Substitutions in a nanobody designed against thioredoxin

Target, thioredoxin: MSGKIVDITNDIFQEAVVKADVPVVVDFWASWCGPCRMVAPIMEELAEEFDGKIKVSKVNVDDQGELAAQFRIMSIPTVLIFKDGQIAEKIVGARAKGEFVELIEKHL

Starting nanobody, numbered sequentially along the chain: EVQLVESGGGLVQPGGSLRLSCAASGFTVSSVPMAWYRQAPGKGRELVAGIDKGGDTIYADSVKGRFTISRDNAKNTLYLQMNSLRPEDTAVYYCAAFIMTPDEIDLEIHWGQGTLVTVSS

Folding the sequences together gives this model.
Amino acid sequence: MSGKIVDITNDIFQEAVVKADVPVVVDFWASWCGPCRMVAPIMEELAEEFDGKIKVSKVNVDDQGELAAQFRIMSIPTVLIFKDGQIAEKIVGARAKGEFVELIEKHL
Amino acid sequence: EVQLVESGGGLVQPGGSLRLSCAASGFTVSSVPMAWYRQAPGKGRELVAGIDKGGDTIYADSVKGRFTISRDNAKNTLYLQMNSLRPEDTAVYYCAAFIMTPDEIDLEIHWGQGTLVTVSS
Repeated sequence: MSGKIVDITNDIFQEAVVKADVPVVVDFWASWCGPCRMVAPIMEELAEEFDGKIKVSKVNVDDQGELAAQFRIMSIPTVLIFKDGQIAEKIVGARAKGEFVELIEKHL
Repeated sequence: EVQLVESGGGLVQPGGSLRLSCAASGFTVSSVPMAWYRQAPGKGRELVAGIDKGGDTIYADSVKGRFTISRDNAKNTLYLQMNSLRPEDTAVYYCAAFIMTPDEIDLEIHWGQGTLVTVSS
């Protein structure tokens, strides 16, 4: 449980993200993406640091084109923070951990 | 300044073949990862085939053994050879390029306008 990042598919999105009882951080990524590799370890740290307070998940845009289109993902990495089933924050590009922490804390 | 123009789509019978082309301008096709995606009616875009800067390729399971991605650096063009076409291959096919932004914090996904492939059954 602690530190586990869930791979989101279109089929589970409603239950895993929309119906979640805590904020959900969703990392839109692809394997071809160098900057995405810089964000991945940050997501692991956030999952551990905020265990019990948020959920951290990821969406592979190569496999989940419906989700990427639904949220108009035009570049990667893009991180969305969902609160009560709605987008609360959108962060484009590799960012420092502190930027993610600040935005997460706004919605706790 | 970045442009991708697909061509080669059309109507084909099951079992037939088509070759899609994606003419690129504003960058060199060998300098970035590129891919073909497709979008069937009512569905999201899905990866069909990709090729990285080193020439390594990846294919969706549904097309392995039937489709081949390649590029011609002299013509700055990406190709998709589609053989043994099935009705479920019917979709608009998009060429995509993953181009690093100047601040190097993200890859922008550049799409062509798409070319329609219809496989009648």

All structures and outcomes described here are computed predictions, and none has been measured in an experiment.

What happens when the starting nanobody receives Asp56 to Met in CDR2 and Ile109 to Asn in CDR3?

Result: Predicted binding is much weaker, so the starting design remains the parent sequence. Ile109 lies against the target's Met74 and shares a backbone hydrogen bond with it, while Asp56 has no lasting contact. The candidate cannot be placed reliably on the target. Losing a nonpolar partner for Met74 is a plausible cause, but the two substitutions cannot be judged separately.

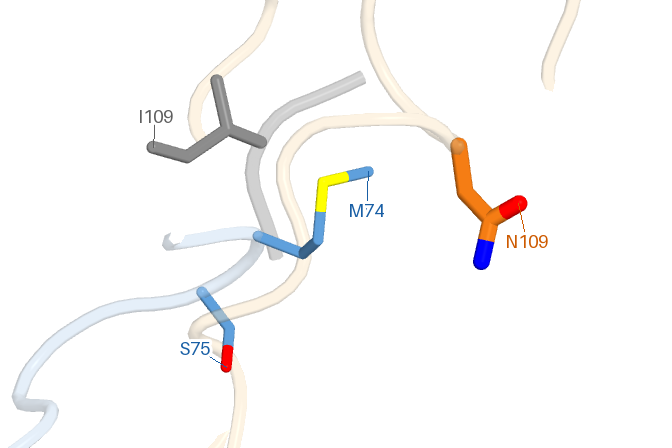
Ile109 to Asn, overlaid on the earlier design's pose, with the old side chain gray, the new one orange, and target residues Met74 and Ser75 blue. Dashes in these pictures mark polar contacts in a single prediction; the text follows the consensus of the predictions, so the two can differ.

How does Ile51 to Tyr in CDR2 fare?

Result: It is predicted to be neutral and is not kept. Ile51 only grazes the target's Trp32, and tyrosine, despite its larger ring, finds no consistent contact.

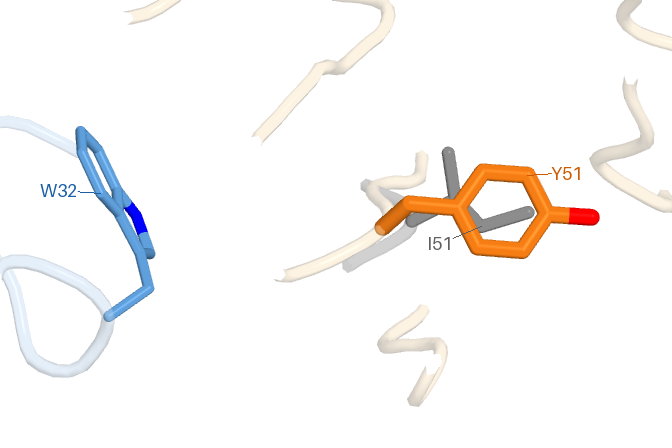
Ile51 to Tyr, with target Trp32.

What about Ile51 to Val together with Asp56 to Asn, both in CDR2?

Result: Expected affinity is about the same, and the parent sequence stays. Valine gives up the marginal contact with target Trp32, and position 56 does not engage the target with either side chain.

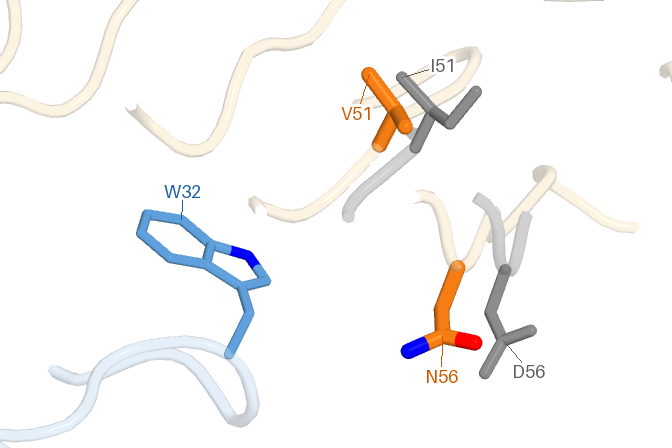
Ile51 to Val and Asp56 to Asn, with target Trp32.

What is the effect of Met100 to Ala in CDR3?

Result: Predicted binding is essentially unchanged, and methionine is retained. Shortening the side chain removes its contact with target Pro35, and the binder's Ile105 stops resting against target Ala94. These nonpolar contacts appear to be dispensable.

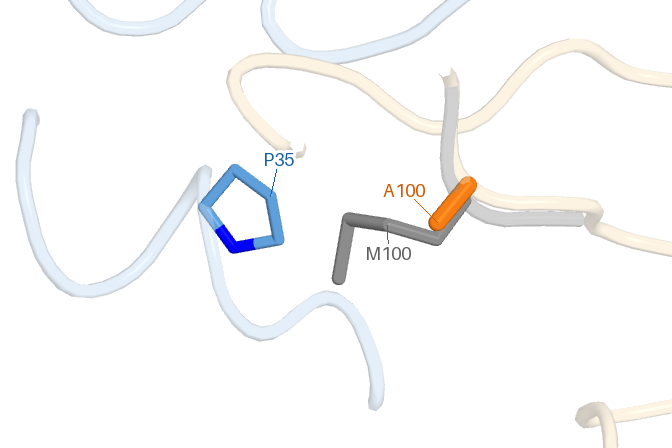
Met100 to Ala, with target Pro35.

How does the design respond to Pro33 to Arg in CDR1?

Result: The substitution is predicted to be strongly beneficial, and this candidate becomes the parent sequence. Arginine lies against the target's Trp32, as proline does, and the binder's Leu107 gains a backbone hydrogen bond to target Ser75. Arginine's long chain and flat, positive tip can suit an aromatic ring, though these modest contact changes do not fully explain so large a gain.

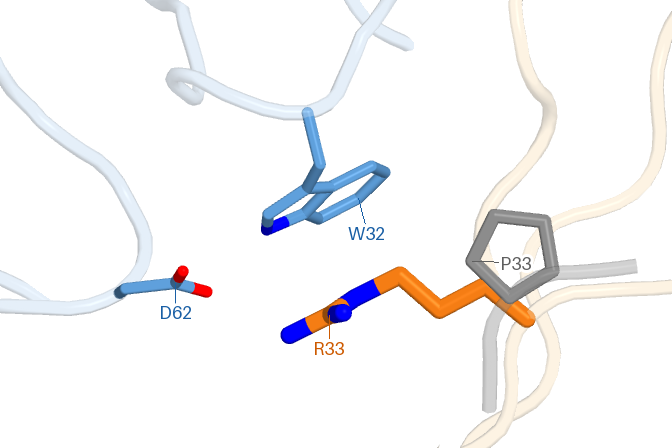
Pro33 to Arg, with target Trp32 and Asp62.

Does Gly54 to Asp in CDR2 make a difference?

Result: Affinity is expected to stay about level, so glycine remains. Neither residue holds a contact with the target, which probably leaves the added negative charge with little to act on.

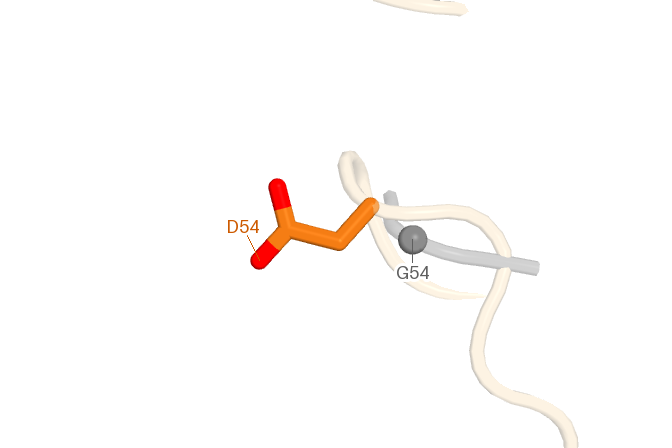
Gly54 to Asp, with no target residue near enough to show.

What comes of combining Ile105 to Tyr and Leu107 to Ile in CDR3?

Result: The pair is predicted to be neutral and is not carried forward. Tyr105 keeps the contact and backbone hydrogen bond with target Ala94 but loses the contact with Gly93. Ile107, like leucine, touches the target's Trp32 and Cys33 and hydrogen bonds through its backbone to Ser75 and Ile76, and it also reaches Pro35. This stretch may tolerate the exchange because so much of its hold comes from the main chain.

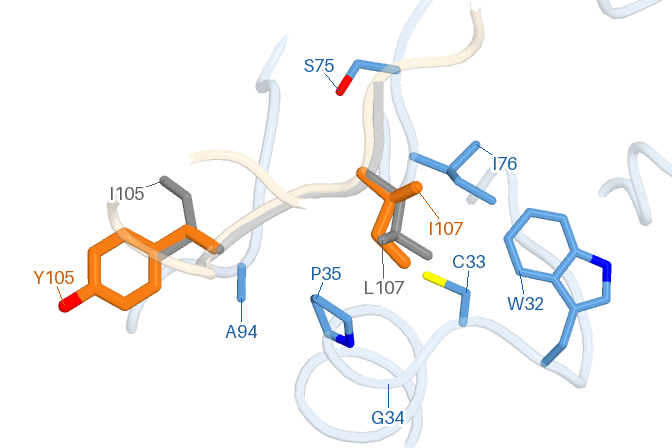
Ile105 to Tyr and Leu107 to Ile, with target residues including Trp32, Cys33, Pro35, Ser75, Ile76 and Ala94.

What does Ile109 to Trp in CDR3 do?

Result: It is expected to reduce affinity greatly, and isoleucine stays. Tryptophan preserves the contact and backbone hydrogen bond with target Met74 and extends to Val61. The binder's Asp106 and Glu108 settle against target Ser75, but Leu107 loses its hydrogen bond to that serine, and framework Leu47 loses contact with target Asp62. The bulky ring may be shifting the nanobody on the surface, at a cost the new contacts do not repay.

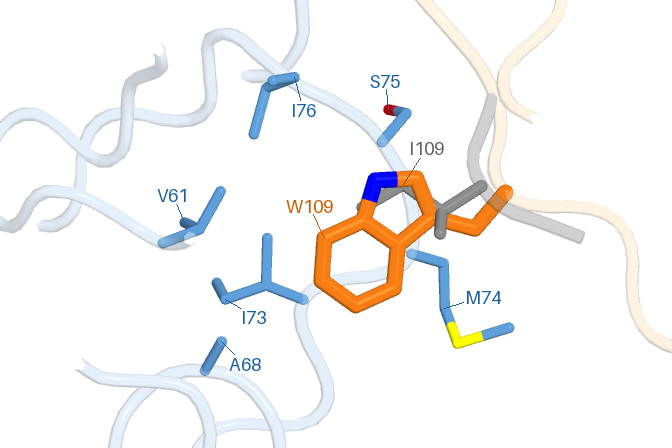
Ile109 to Trp, with target Val61, Ala68, Ile73, Met74, Ser75 and Ile76.

And Ser30 to Gly in CDR1?

Result: Predicted binding hardly moves, and the parent sequence is unchanged. Position 30 makes no regular contact with thioredoxin, with or without its small polar side chain.

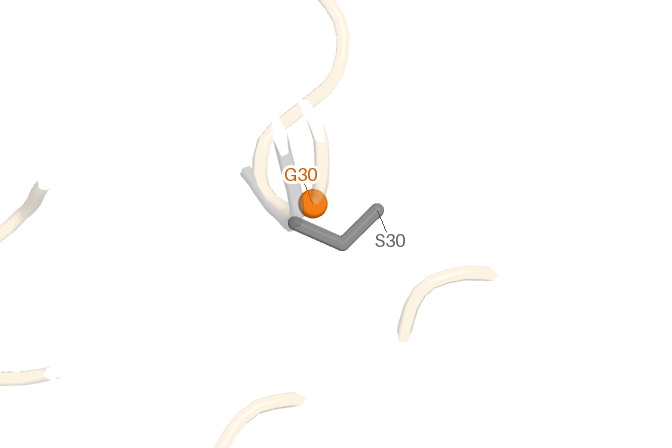
Ser30 to Gly, with no target residue close enough to appear.

How does a candidate with Arg33 to Asn in CDR1 and Glu108 to Asn in CDR3 compare?

Result: The combination is predicted to be strongly deleterious and is dropped. In the parent sequence, Arg33 rests against target Trp32, while Glu108 only brushes the target's Met74 and Ser75. No dependable bound structure emerges for the candidate. The short, polar asparagine may cover Trp32 poorly, but the change at 108 could also contribute.

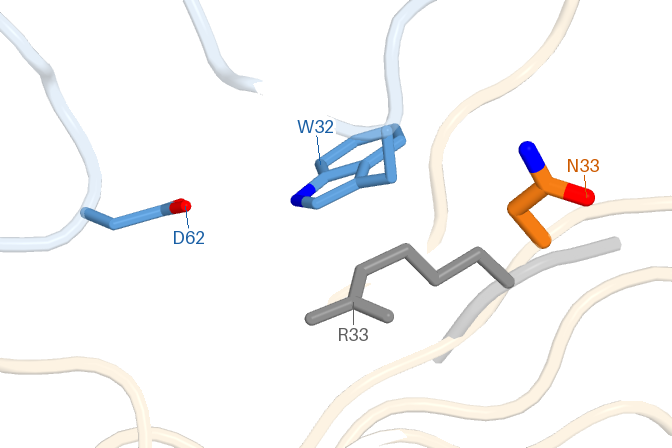
Arg33 to Asn, with target Trp32 and Asp62.

What follows from Met100 to Asp in CDR3?

Result: Predicted binding is weaker, so methionine is kept. The contact with target Pro35 disappears, while the binder's Ile109 gains one with target Ser75. Alanine also gives up Pro35, yet without penalty, so the likelier problem is aspartate itself, perhaps because it puts a negative charge near a nonpolar patch.

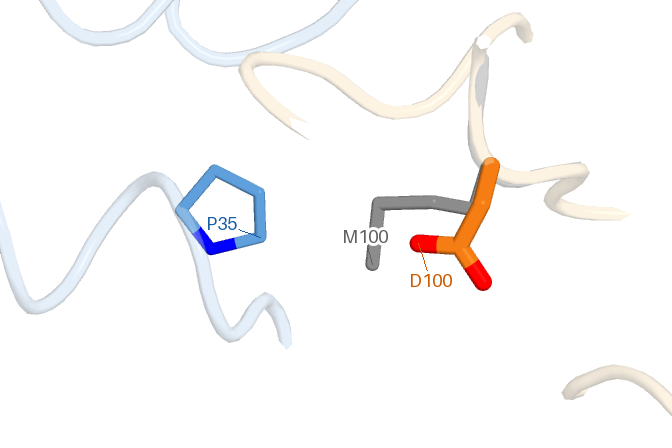
Met100 to Asp, with target Pro35.

What happens with Ile58 to Arg in CDR2 and Phe98 to Tyr in CDR3?

Result: Together they are expected to enhance affinity, and both enter the parent sequence. Where Ile58 has no persistent contact in the outgoing parent, Arg58 forms salt bridges with the target's Asp62 and Asp63. The binder's Arg33 now pairs with Asp62 too, and Tyr98 lies against target Trp32 as phenylalanine does. Matching positive charge to this acidic loop is a reasonable explanation, although neither substitution is tested alone.

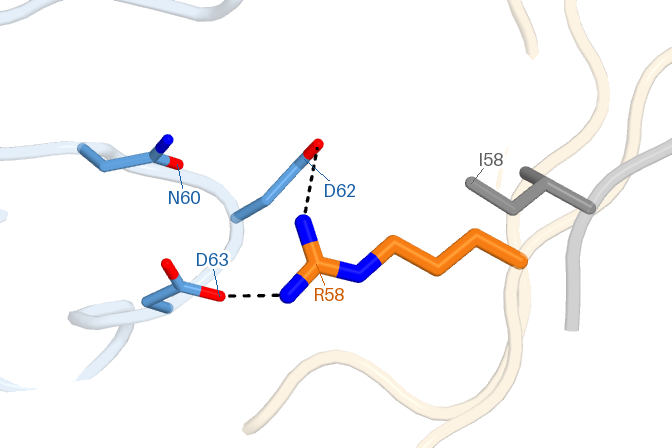
Ile58 to Arg, with target Asn60, Asp62 and Asp63.

In this new parent sequence, what is the effect of Arg33 to Ile in CDR1?

Result: It is predicted to be deleterious, and arginine stays. Isoleucine still meets target Trp32, which the binder's Arg58 now touches as well, but an uncharged side chain cannot keep the salt bridge to target Asp62. The contacts alone do not establish whether that loss is the cause.

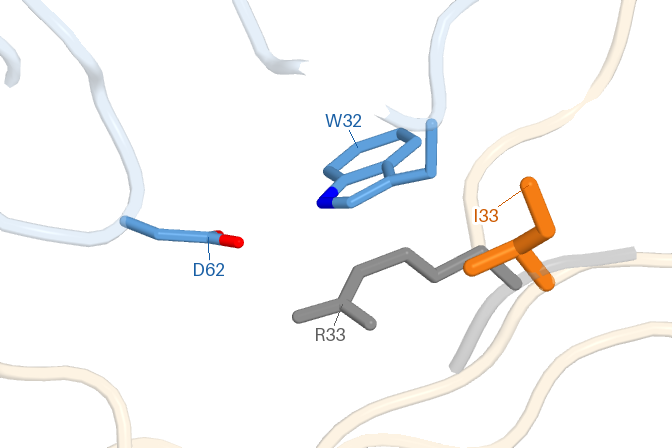
Arg33 to Ile, with target Trp32 and Asp62.

What about Arg33 to Pro, which restores the starting residue?

Result: The reversal is predicted to be neutral, and Arg33 is retained. Proline keeps the contact with target Trp32 and loses the salt bridge to Asp62, while the binder's Arg58 and Tyr98 gain contacts with target Trp32 and Ile76, respectively. A missing salt bridge therefore cannot by itself explain the isoleucine result. Arginine's earlier advantage over proline seems to depend on its surroundings, with Arg58 and Tyr98 perhaps now compensating.

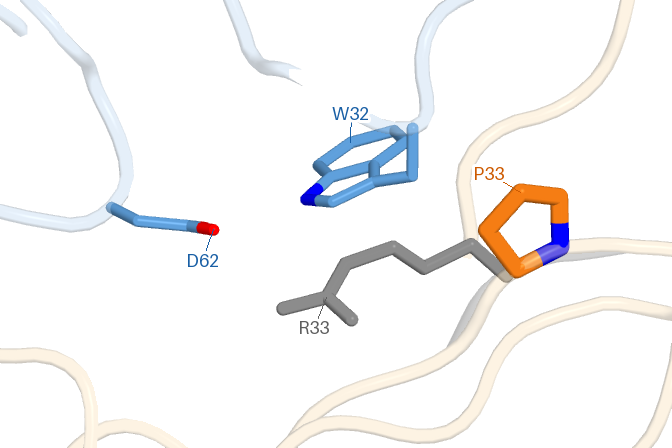
Arg33 to Pro, with target Trp32 and Asp62.

Does Asp52 to Asn in CDR2 make a difference?

Result: Predicted binding is stronger, and the candidate becomes the parent sequence. Asp52 has no regular contact, and asparagine only skims target Trp32, so direct contact explains little. Removing a negative charge while keeping nearly the same shape may help this face of the nanobody approach the target's Asp62 and Asp63.

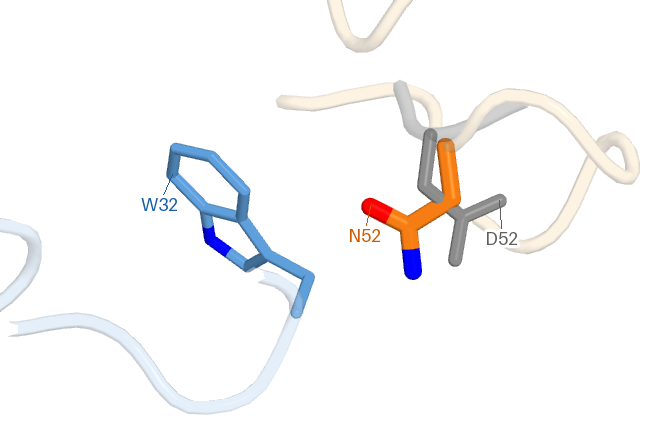
Asp52 to Asn, with target Trp32.

How does Asp106 to Phe in CDR3 fare?

Result: This substitution is expected to reduce affinity and is not adopted. Phenylalanine keeps the contacts with target Val92 and Gly93 but merely leans on Ser75, to which aspartate makes a hydrogen bond. The binder's Leu107 also loses its backbone bond to Ser75, and Ile105 no longer nestles against target Ala94. Leu107 and Trp111 gain contacts with target Ile76 and Met74, respectively, but these apparently cannot replace the polar interactions around the serine.

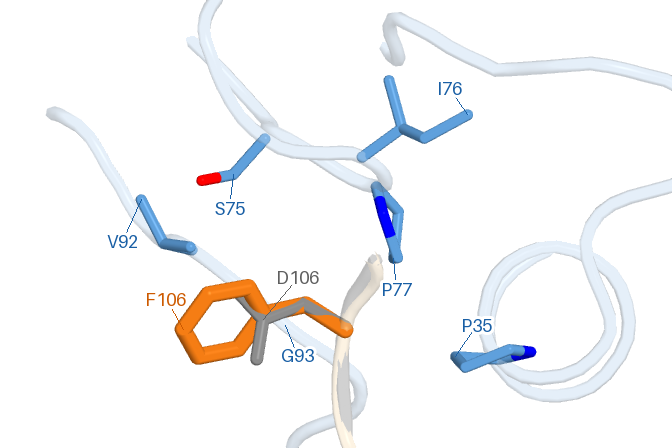
Asp106 to Phe, with target Pro35, Ser75, Ile76, Pro77, Val92 and Gly93.

What does Tyr98 to Ile in CDR3 do?

Result: Predicted binding is far weaker, and tyrosine remains. Isoleucine still touches target Trp32, but the binder's Arg33 and Arg58 lose all their salt bridges to the acidic loop. Target Asp62 instead hydrogen bonds with framework Tyr37 and the backbone of Leu47. A flat aromatic ring at 98 may hold the nanobody in an orientation that lets the arginines reach their partners.

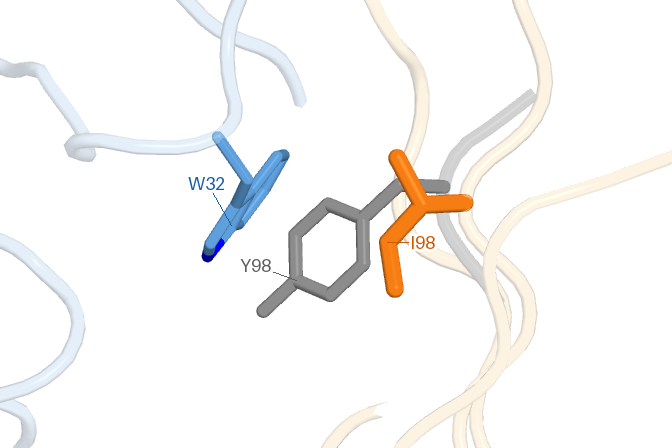
Tyr98 to Ile, with target Trp32.

How does the design respond to Glu104 to Gly in CDR3?

Result: No real change in affinity is expected, so glutamate stays. Either residue only grazes target Pro35. Removing a negative charge brings no evident benefit here, suggesting that the effect at position 52 is local.

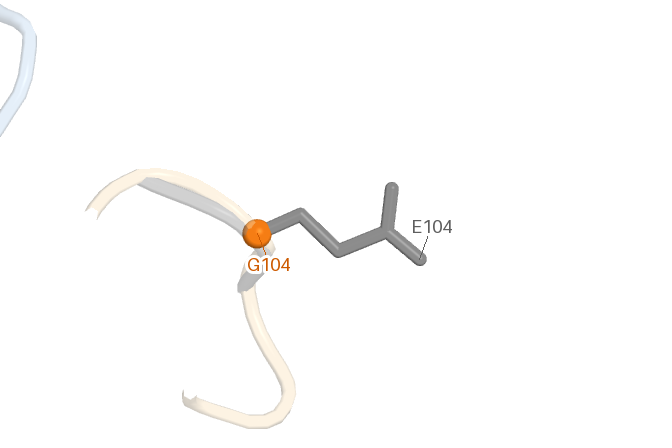
Glu104 to Gly, with no target residue near enough to draw.

What comes of Arg33 to Met in CDR1?

Result: It is predicted to be strongly deleterious, and the parent sequence stands. Methionine maintains contact with target Trp32 but forfeits the salt bridge to Asp62, and the binder's Arg58 loses its bridge to target Asp63. That wider disturbance may explain why methionine fares worse than proline, although the two are tried in different parent sequences.

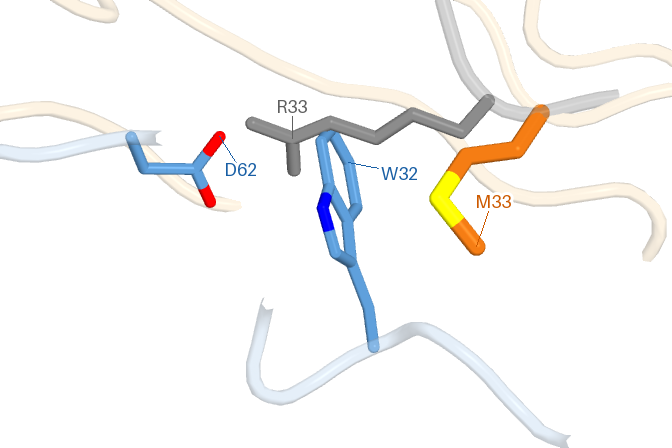
Arg33 to Met, with target Trp32 and Asp62.

The best design overall carries Pro33 to Arg, Asp52 to Asn, Ile58 to Arg and Phe98 to Tyr. Its predicted binding is much stronger than that of the starting nanobody, and its interface is modelled with confidence.

Final nanobody: EVQLVESGGGLVQPGGSLRLSCAASGFTVSSVRMAWYRQAPGKGRELVAGINKGGDTRYADSVKGRFTISRDNAKNTLYLQMNSLRPEDTAVYYCAAYIMTPDEIDLEIHWGQGTLVTVSS

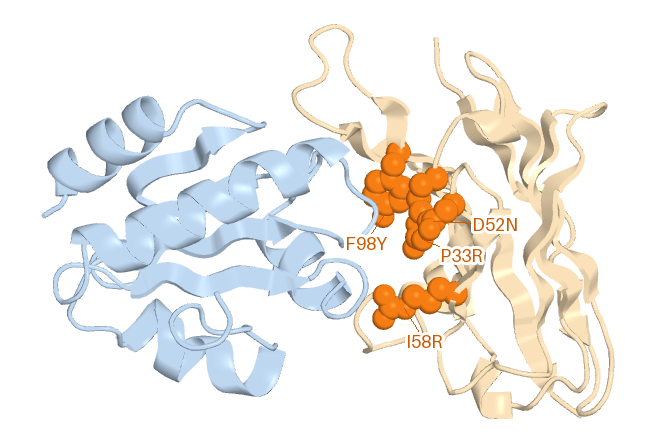
The final complex, with thioredoxin pale blue, the nanobody pale orange, and side chains that differ from the start as orange spheres.

What does thioredoxin want from a binder?

The predictions favor a CDR3 whose backbone at positions 105, 107 and 109 hydrogen bonds with the target's Ala94, Ile76 and Met74, respectively. Largely nonpolar side chains suit these positions, with some latitude at 105 and 107 and a preference for isoleucine at 109. Between them, Asp106 supplies a polar partner for target Ser75.

They also favor covering the target's Trp32 with an aromatic residue at binder position 98, and meeting its Asp62 and Asp63 with arginines at 33 and 58, alongside an uncharged asparagine at 52. Proline is a comparable option at 33 when tried with Arg58 and Tyr98. Binder positions 30, 51, 54 and 104 appear indifferent to the substitutions tried.

The predictions argue against tryptophan at 109, phenylalanine at 106, aspartate at 100, isoleucine at 98, and isoleucine or methionine at 33. The paired substitutions that place asparagine at 33 or 109 are also disfavored. On this surface, extra nonpolar contact is not expected to help when it costs the hydrogen bonds to target Ser75.